# Changes to a minibinder against a Thermogladius calderae DUF3194 protein

The target is the DUF3194 domain-containing protein from Thermogladius calderae.

Target sequence: MGLNLDNIKDDDMEEIALRVEEAIRDFIDEKARGLVEADVIVRLEKTTERVNVVIDVRLRGGVTGGALDIDTLLRDSVNVGKRKFEELICKYAKGTT

Starting minibinder: MSKEYKGPVFMVMFNGKYYYATLDENGNLVVEEKEPTIETLEMLIKIREERLRKAEEEEGEEYEYKRSFYRETIEDLKAMLERKKAAQ

Folding the sequences together gives this model.
């Protein structure tokens, strides 16, 4: 099913960004088990053929305690954001086939 | 190609490092470390400055932590921005 980016308004982009941000932050908070605090920014930028998804994650706390694999956390956090973004953006393809 | 949409491009800054994330043939993310653009840094600074201003209007330990965190992050981003501008 194809996406028509013209069906996505600026308010929708803002809501999608907030929901993706929340999903990523919730994932990091759960995975980190209270060892770190996360500040997550997600912004969407619509172009003619795609959506640029800017994800900025900042961590504060005991990240270096050895219990937290930073590379895995990065990859998993981006995958969480990807899945949530795809879930939300697909709602705007309704009714086109 | 029948699709109007070519998929997302992820531009990720994680804990002070910047990455581009693309999808491979299996839908897995491939992450490369890259420096952010000046435009991206300016956007991230602006967003955090707005969040700091909002947090400065609030009381409580959670907001004290957020204000400190935002100030620290803004300082780091501005230092990165200035280094990048100086390299041009």
């Amino acid at each position: 099913m194809g996406l028509n980016l013209d069906n996505i308004k600026d308010d929708d982009m803002e809501e999608i960004a907030l929901r993706v941000e929340e999903a990523i932050r919730d994932f990091i908070d759960e995975k980190a088990r209270g060892l770190v605090e996360a500040d997550v920014i997600v912004r969407l930028e619509k172009t003619t053929e795609r959506v640029n998804v800017v994800i900025d994650v900042r961590l504060r706390g005991g990240v270096t305690g050895g219990a937290l694999d930073i590379d895995t956390l990065l990859r998993d956090s981006v995958n969480v954001g990807k899945r949530k973004f795809e879930e939300l953006i697909c709602k705007y393809a309704k009714g086109t086939t | 190609m029948s699709k109007e949409y070519k998929g997302p491009v992820f531009m990720v800054m994680f804990n002070g490092k910047y990455y581009y994330a693309t999808l491979d043939e299996n839908g897995n993310l491939v992450v490369e470390e890259k420096e952010p653009t000046i435009e991206t840094l300016e956007m991230l600074i602006k967003i955090r400055e707005e969040r700091l201003r909002k947090a400065e209007e609030e009381e409580g330990e959670e907001y004290e932590y957020k204000r400190s965190f935002y100030r620290e992050t803004i300082e780091d981003l501005k230092a990165m921005l200035e280094r990048k501008k100086a390299a041009q």

Every structure here, and every gain, loss or tie in binding, is computed rather than measured.

## K17G and R48Y

How do binder changes K17G and R48Y compare with the starting design, our first reference?

Prediction: Binding is weaker, and no reliable pose emerges. Binder R48 forms salt bridges with target D39 and D56, which tyrosine cannot make. K17 has no steady target contact, but glycine could loosen its strand, so either change may be responsible.

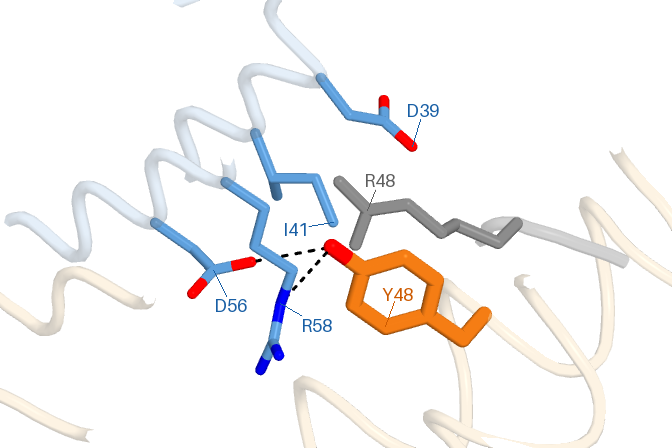
R48Y near target D39, I41, D56 and R58, with the old side chain gray, the new one orange and target residues blue. These views use one predicted model apiece and draw its polar contacts as dashes; some don't hold up in repeat predictions, and the text doesn't count them.

## A21P and L44I

What happens with A21P and L44I?

Prediction: Binding is reduced. Binder P21 gains contact with target V78, while I44 keeps target D56 and trades I41 for V54. Binder R51 loses its salt bridge to target D39. Proline lacks a backbone NH and may disturb the binder's second strand, though neither change is tested alone.

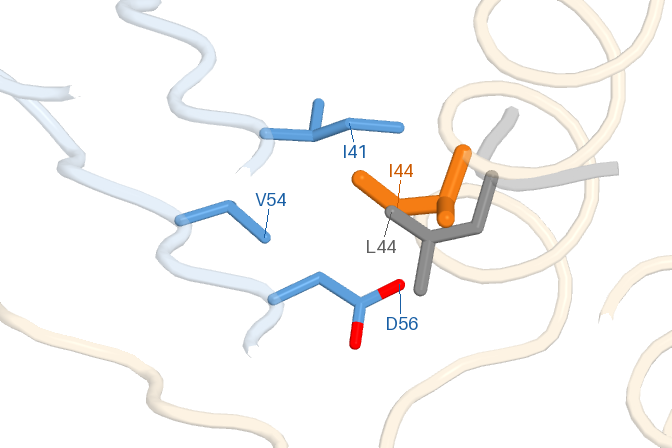
L44I with target I41, V54 and D56.

## F10M

What does F10M do by itself?

Prediction: The variant binds more weakly. In the binder's first strand, F10 rests against target V53, I55 and K82; methionine touches I55 and V78 instead. Neighboring V9 loses its backbone hydrogen bond to target V51. The flat, nonpolar ring probably fills this site better than a flexible chain.

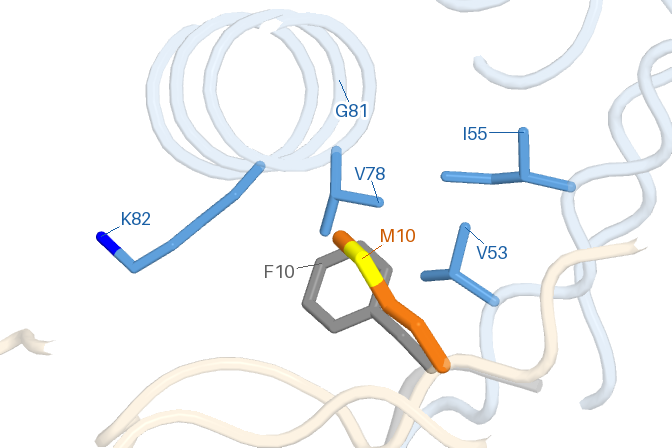
F10M with target V53, I55, V78, G81 and K82.

## V12R and M13V

How do V12R and M13V fare together?

Prediction: Binding is essentially unchanged, although the pose shifts. Binder position 12 leaves target V78 for R60, and position 13 loses its backbone hydrogen bonds to target I55 and V57. A new salt bridge from binder K66 to target E37 may partly compensate. The reference stays.

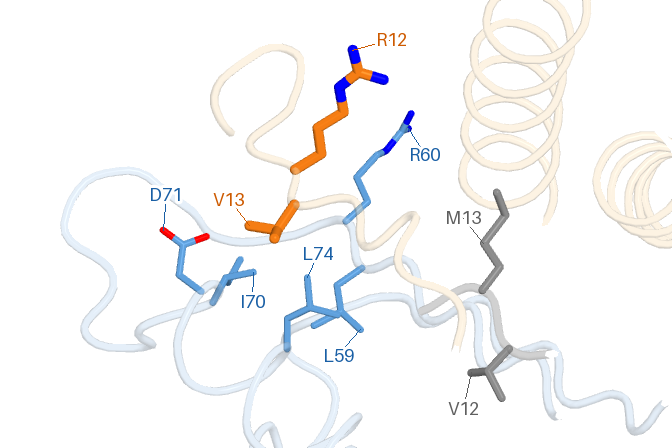
V12R and M13V near target L59, R60, I70, D71 and L74, with the old binder overlaid on the new pose.

## F10T and L44R

What follows from F10T with L44R?

Prediction: Binding is much weaker, with no dependable pose. Threonine is small and polar for the site F10 fills by target V53 and I55. Arginine adds charge and length where binder L44 meets target I41 and D56. Either could disrupt the packing.

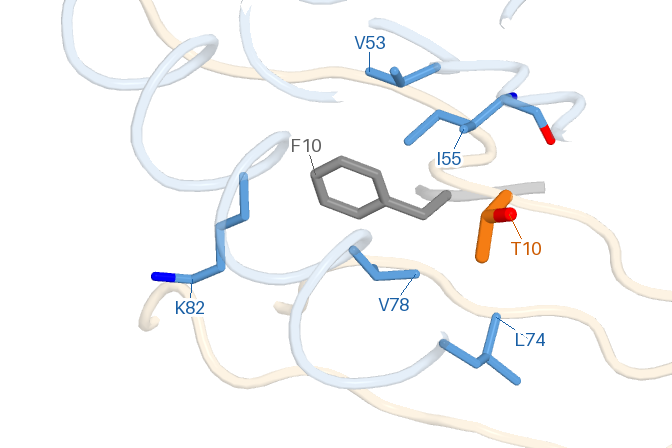
F10T near target V53, I55, L74, V78 and K82, with the variant overlaid on the earlier pose.

## V31F

What is the effect of V31F?

Prediction: Binding is improved, and this variant becomes the reference. V31, in the binder's third strand, has no steady target contact. Phenylalanine reaches L74, R75 and V78 on a target helix, probably helping by covering nonpolar surface that valine cannot reach.

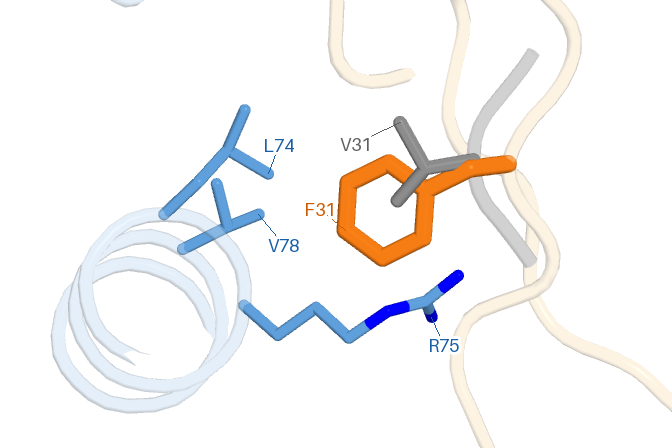
V31F with target L74, R75 and V78.

## M11K and F69M

Where do M11K and F69M take the design?

Prediction: Binding is stronger, and both changes carry forward. Binder K11 preserves the backbone hydrogen bonds to target V53 and I55 and adds a salt bridge to E45. Binder M69 keeps the phenylalanine's contacts with target E37, D39, R58 and R60, losing L59. The new charge pair is a plausible cause, but it is not isolated.

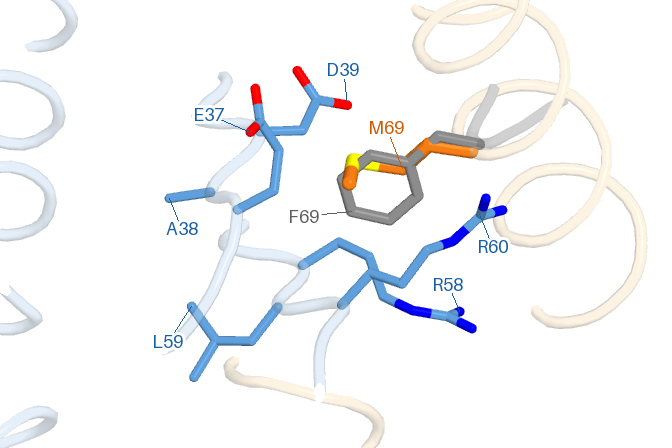
F69M with target E37, A38, D39, R58, L59 and R60.

## D76R

What does the charge reversal D76R do?

Prediction: Binding stays about the same, and D76 is kept. In the binder's second helix, a salt bridge to target R58 gives way to two nearby positive charges. That sounds unfavorable, so the contacts alone do not explain the tie.

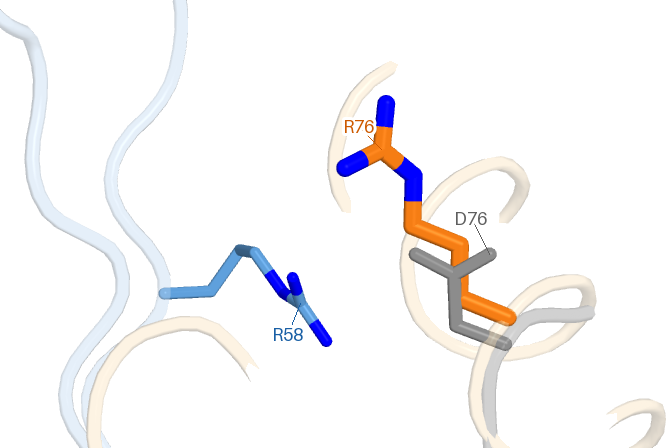
D76R with target R58.

## V12L

How does V12L compare with the reference?

Prediction: Binding is sharply reduced. Leucine touches target I55 and V78 just as valine does, but binder V9 and N15 lose hydrogen bonds to target N52 and L59, while V9 regains one to V51. Leucine may nudge the strand out of place in this pose; arginine was tolerated here alongside M13V, but in a shifted pose.

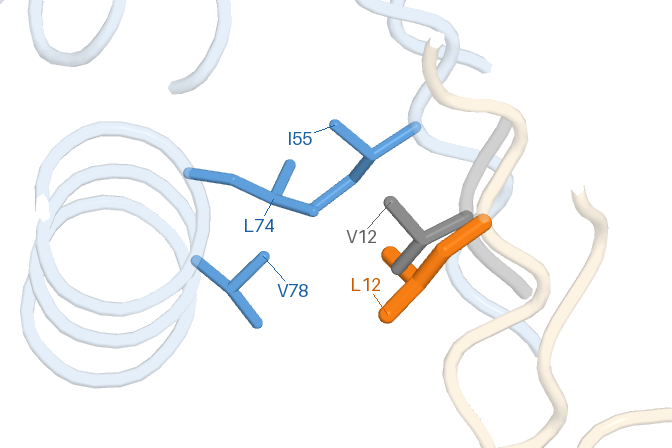
V12L with target I55, L74 and V78.

## F10Y and V12W

What comes of combining F10Y and V12W?

Prediction: Binding is weaker, and the binder docks differently. Y10 has no lasting contact in place of those F10 makes with target V53, V78 and K82. Binder W12 only grazes target R60, leaving I55 and V78. The added hydroxyl, the bulky indole or both may not fit the original site.

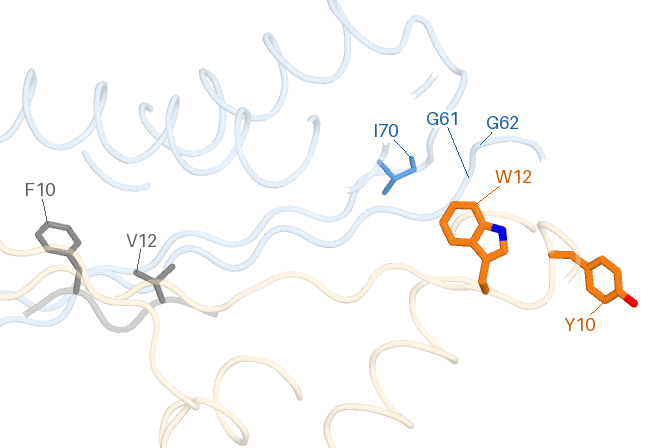
F10Y and V12W near target G61, G62 and I70, with the old binder overlaid on the new pose.

## P8L and N15F

How does the target receive P8L and N15F?

Prediction: Binding is greatly reduced. Binder L8 still meets target F85. F15 reaches target I70 and L74 but gives up the hydrogen bonds N15 makes to the backbone of target V57 and L59. Losing these, or the rigidity of proline, may loosen the ends of the binder's first strand.

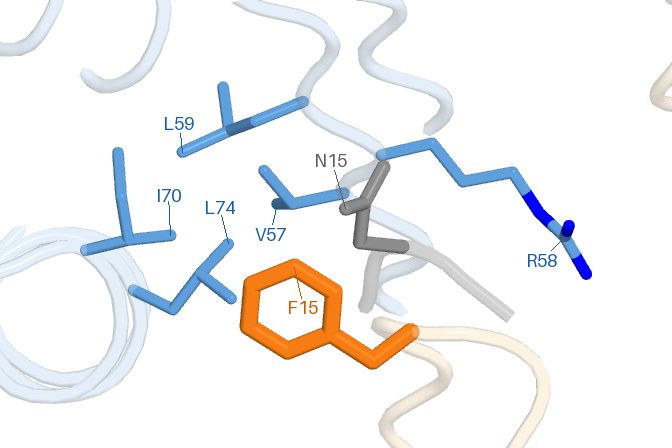
N15F with target V57, R58, L59, I70 and L74.

## Y19I and S68A

What happens when Y19I accompanies S68A?

Prediction: The variant binds more weakly, in a different pose. Binder position 19 moves from target L74 to I55, V78 and K82. Alanine at binder position 68 lacks the hydroxyl that bonds to target R60. With the whole binder repositioned, the two effects cannot be separated.

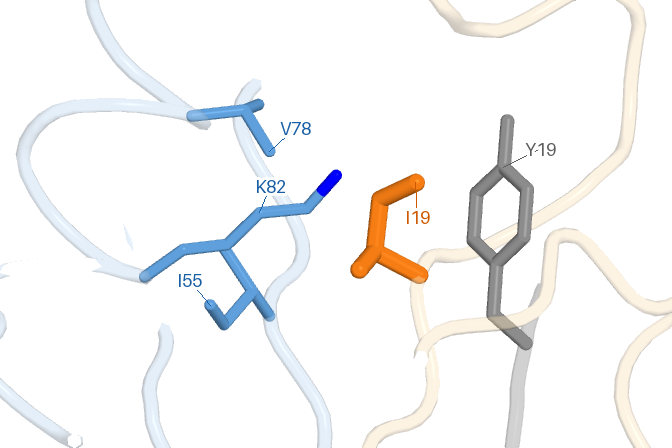
Y19I near target I55, V78 and K82, with the old binder overlaid on the new pose.

## K11M and L29A

What do K11M and L29A do together?

Prediction: Binding is far weaker. Binder M11 retains the backbone pairing but loses the salt bridge to target E45. Binder L29 lies against target V78, N79 and K82, whereas alanine merely brushes N79. Both losses probably matter, though their shares are unknown.

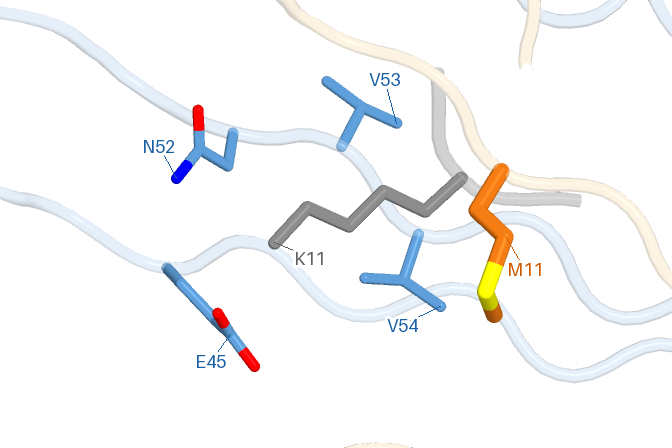
K11M with target E45, N52, V53 and V54.

## M69A

What is the result of M69A?

Prediction: Binding is effectively unchanged, and the reference keeps M69. Alanine touches only target R60, giving up E37, D39 and R58. This suggests that a large side chain at this binder position contributes little against such a charged surface.

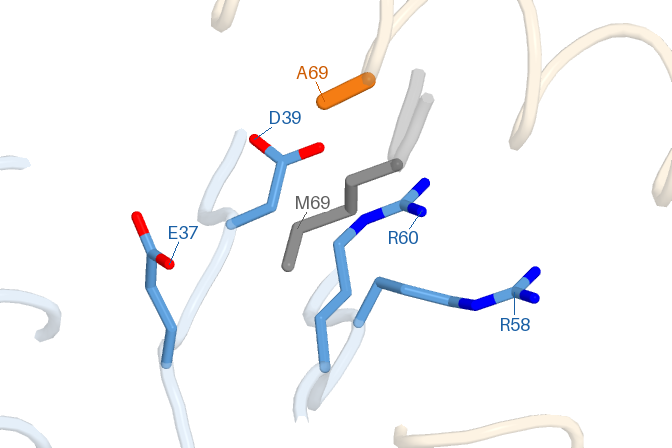
M69A with target E37, D39, R58 and R60.

## G7D and R48H

How does the pair G7D and R48H perform?

Prediction: Binding is improved, giving a new reference. Binder G7 hardly reaches target R50, while D7 makes a backbone hydrogen bond to it. Binder H48 sits against target I41 and D56 without arginine's salt bridges to D39 and D56. Those bridges appear dispensable here, though neither change can be credited alone.

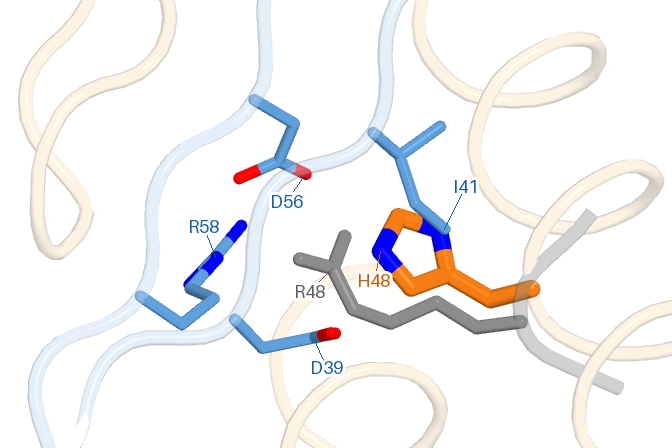
R48H with target D39, I41, D56 and R58.

## F14M and T73A

What changes with F14M and T73A?

Prediction: Binding is stronger, and both changes are retained. Binder F14 contacts target V57, L59, I70, L73 and L74; methionine keeps L74 and turns toward R75 and V78. Binder A73 touches target R58 as threonine did. Flexible methionine may suit the target helix better, but its effect is not isolated.

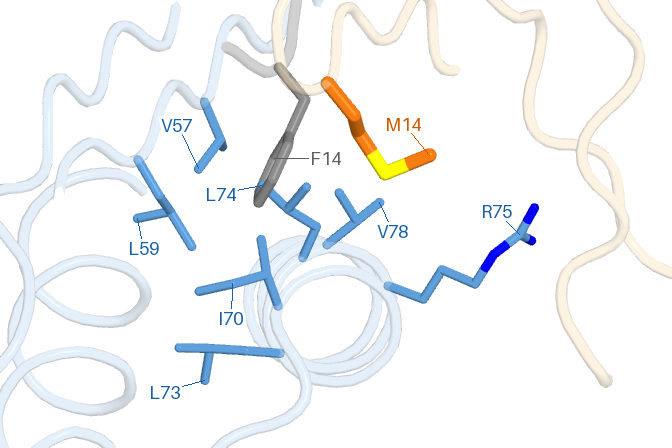
F14M with target V57, L59, I70, L73, L74, R75 and V78.

## R51K and L77F

What do R51K and L77F bring?

Prediction: Binding is reduced. Binder R51 forms a salt bridge with target E21 and a hydrogen bond to the V40 backbone. Lysine loses both yet stays near positively charged target R25. Binder position 77 makes only glancing contact before and after, so losing arginine's reach is the likelier cause.

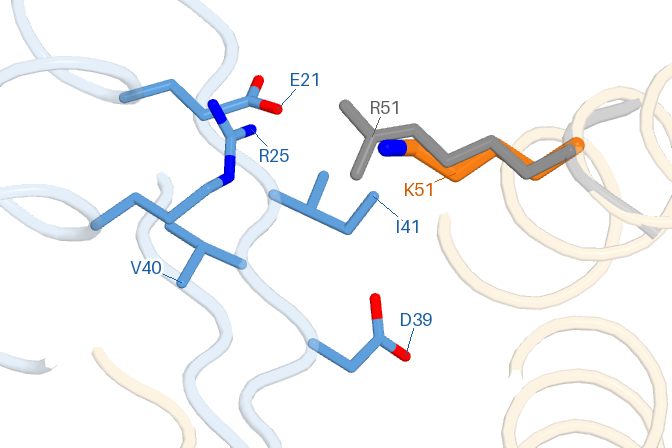
R51K with target E21, R25, D39, V40 and I41.

## What this target wants from a binder

The best design carries G7D, M11K, F14M, V31F, R48H, F69M and T73A, and its predicted binding is much stronger than at the start.

Final sequence: MSKEYKDPVFKVMMNGKYYYATLDENGNLVFEEKEPTIETLEMLIKIHEERLRKAEEEEGEEYEYKRSMYREAIEDLKAMLERKKAAQ

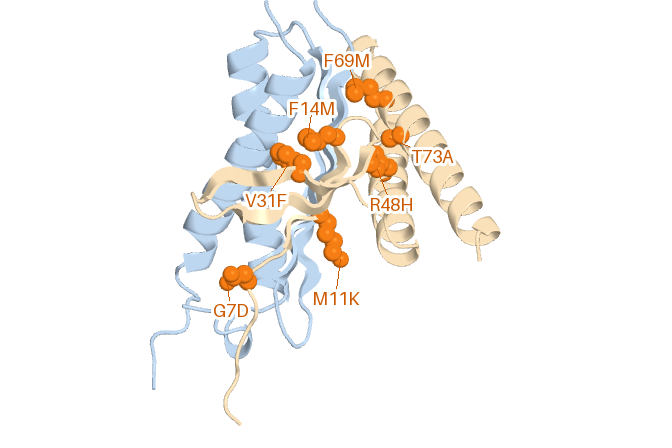
The final complex, with the target pale blue, the binder pale orange and side chains that differ from the start as orange spheres.

The predictions favor a binder strand, positions 9 to 15, that hydrogen-bonds along target residues 52 to 59. It does best with phenylalanine at 10 and compact valine at 12, facing target V53, V78, K82 and F85. Nonpolar binder side chains cover the target helix around L74 to K82: F31 has direct support, while M14 and L29 are tested only in pairs.

Paired changes also favor binder K11 opposite target E45, R51 opposite E21, and N15 against the target backbone. Bulk at binder position 69 and the salt bridge from D76 appear optional.

The predictions argue against replacing binder F10 or putting leucine at 12. Less certainly, they disfavor proline in the second strand, trimming L29, and trading the hydrogen bonds of N15 for nonpolar contact.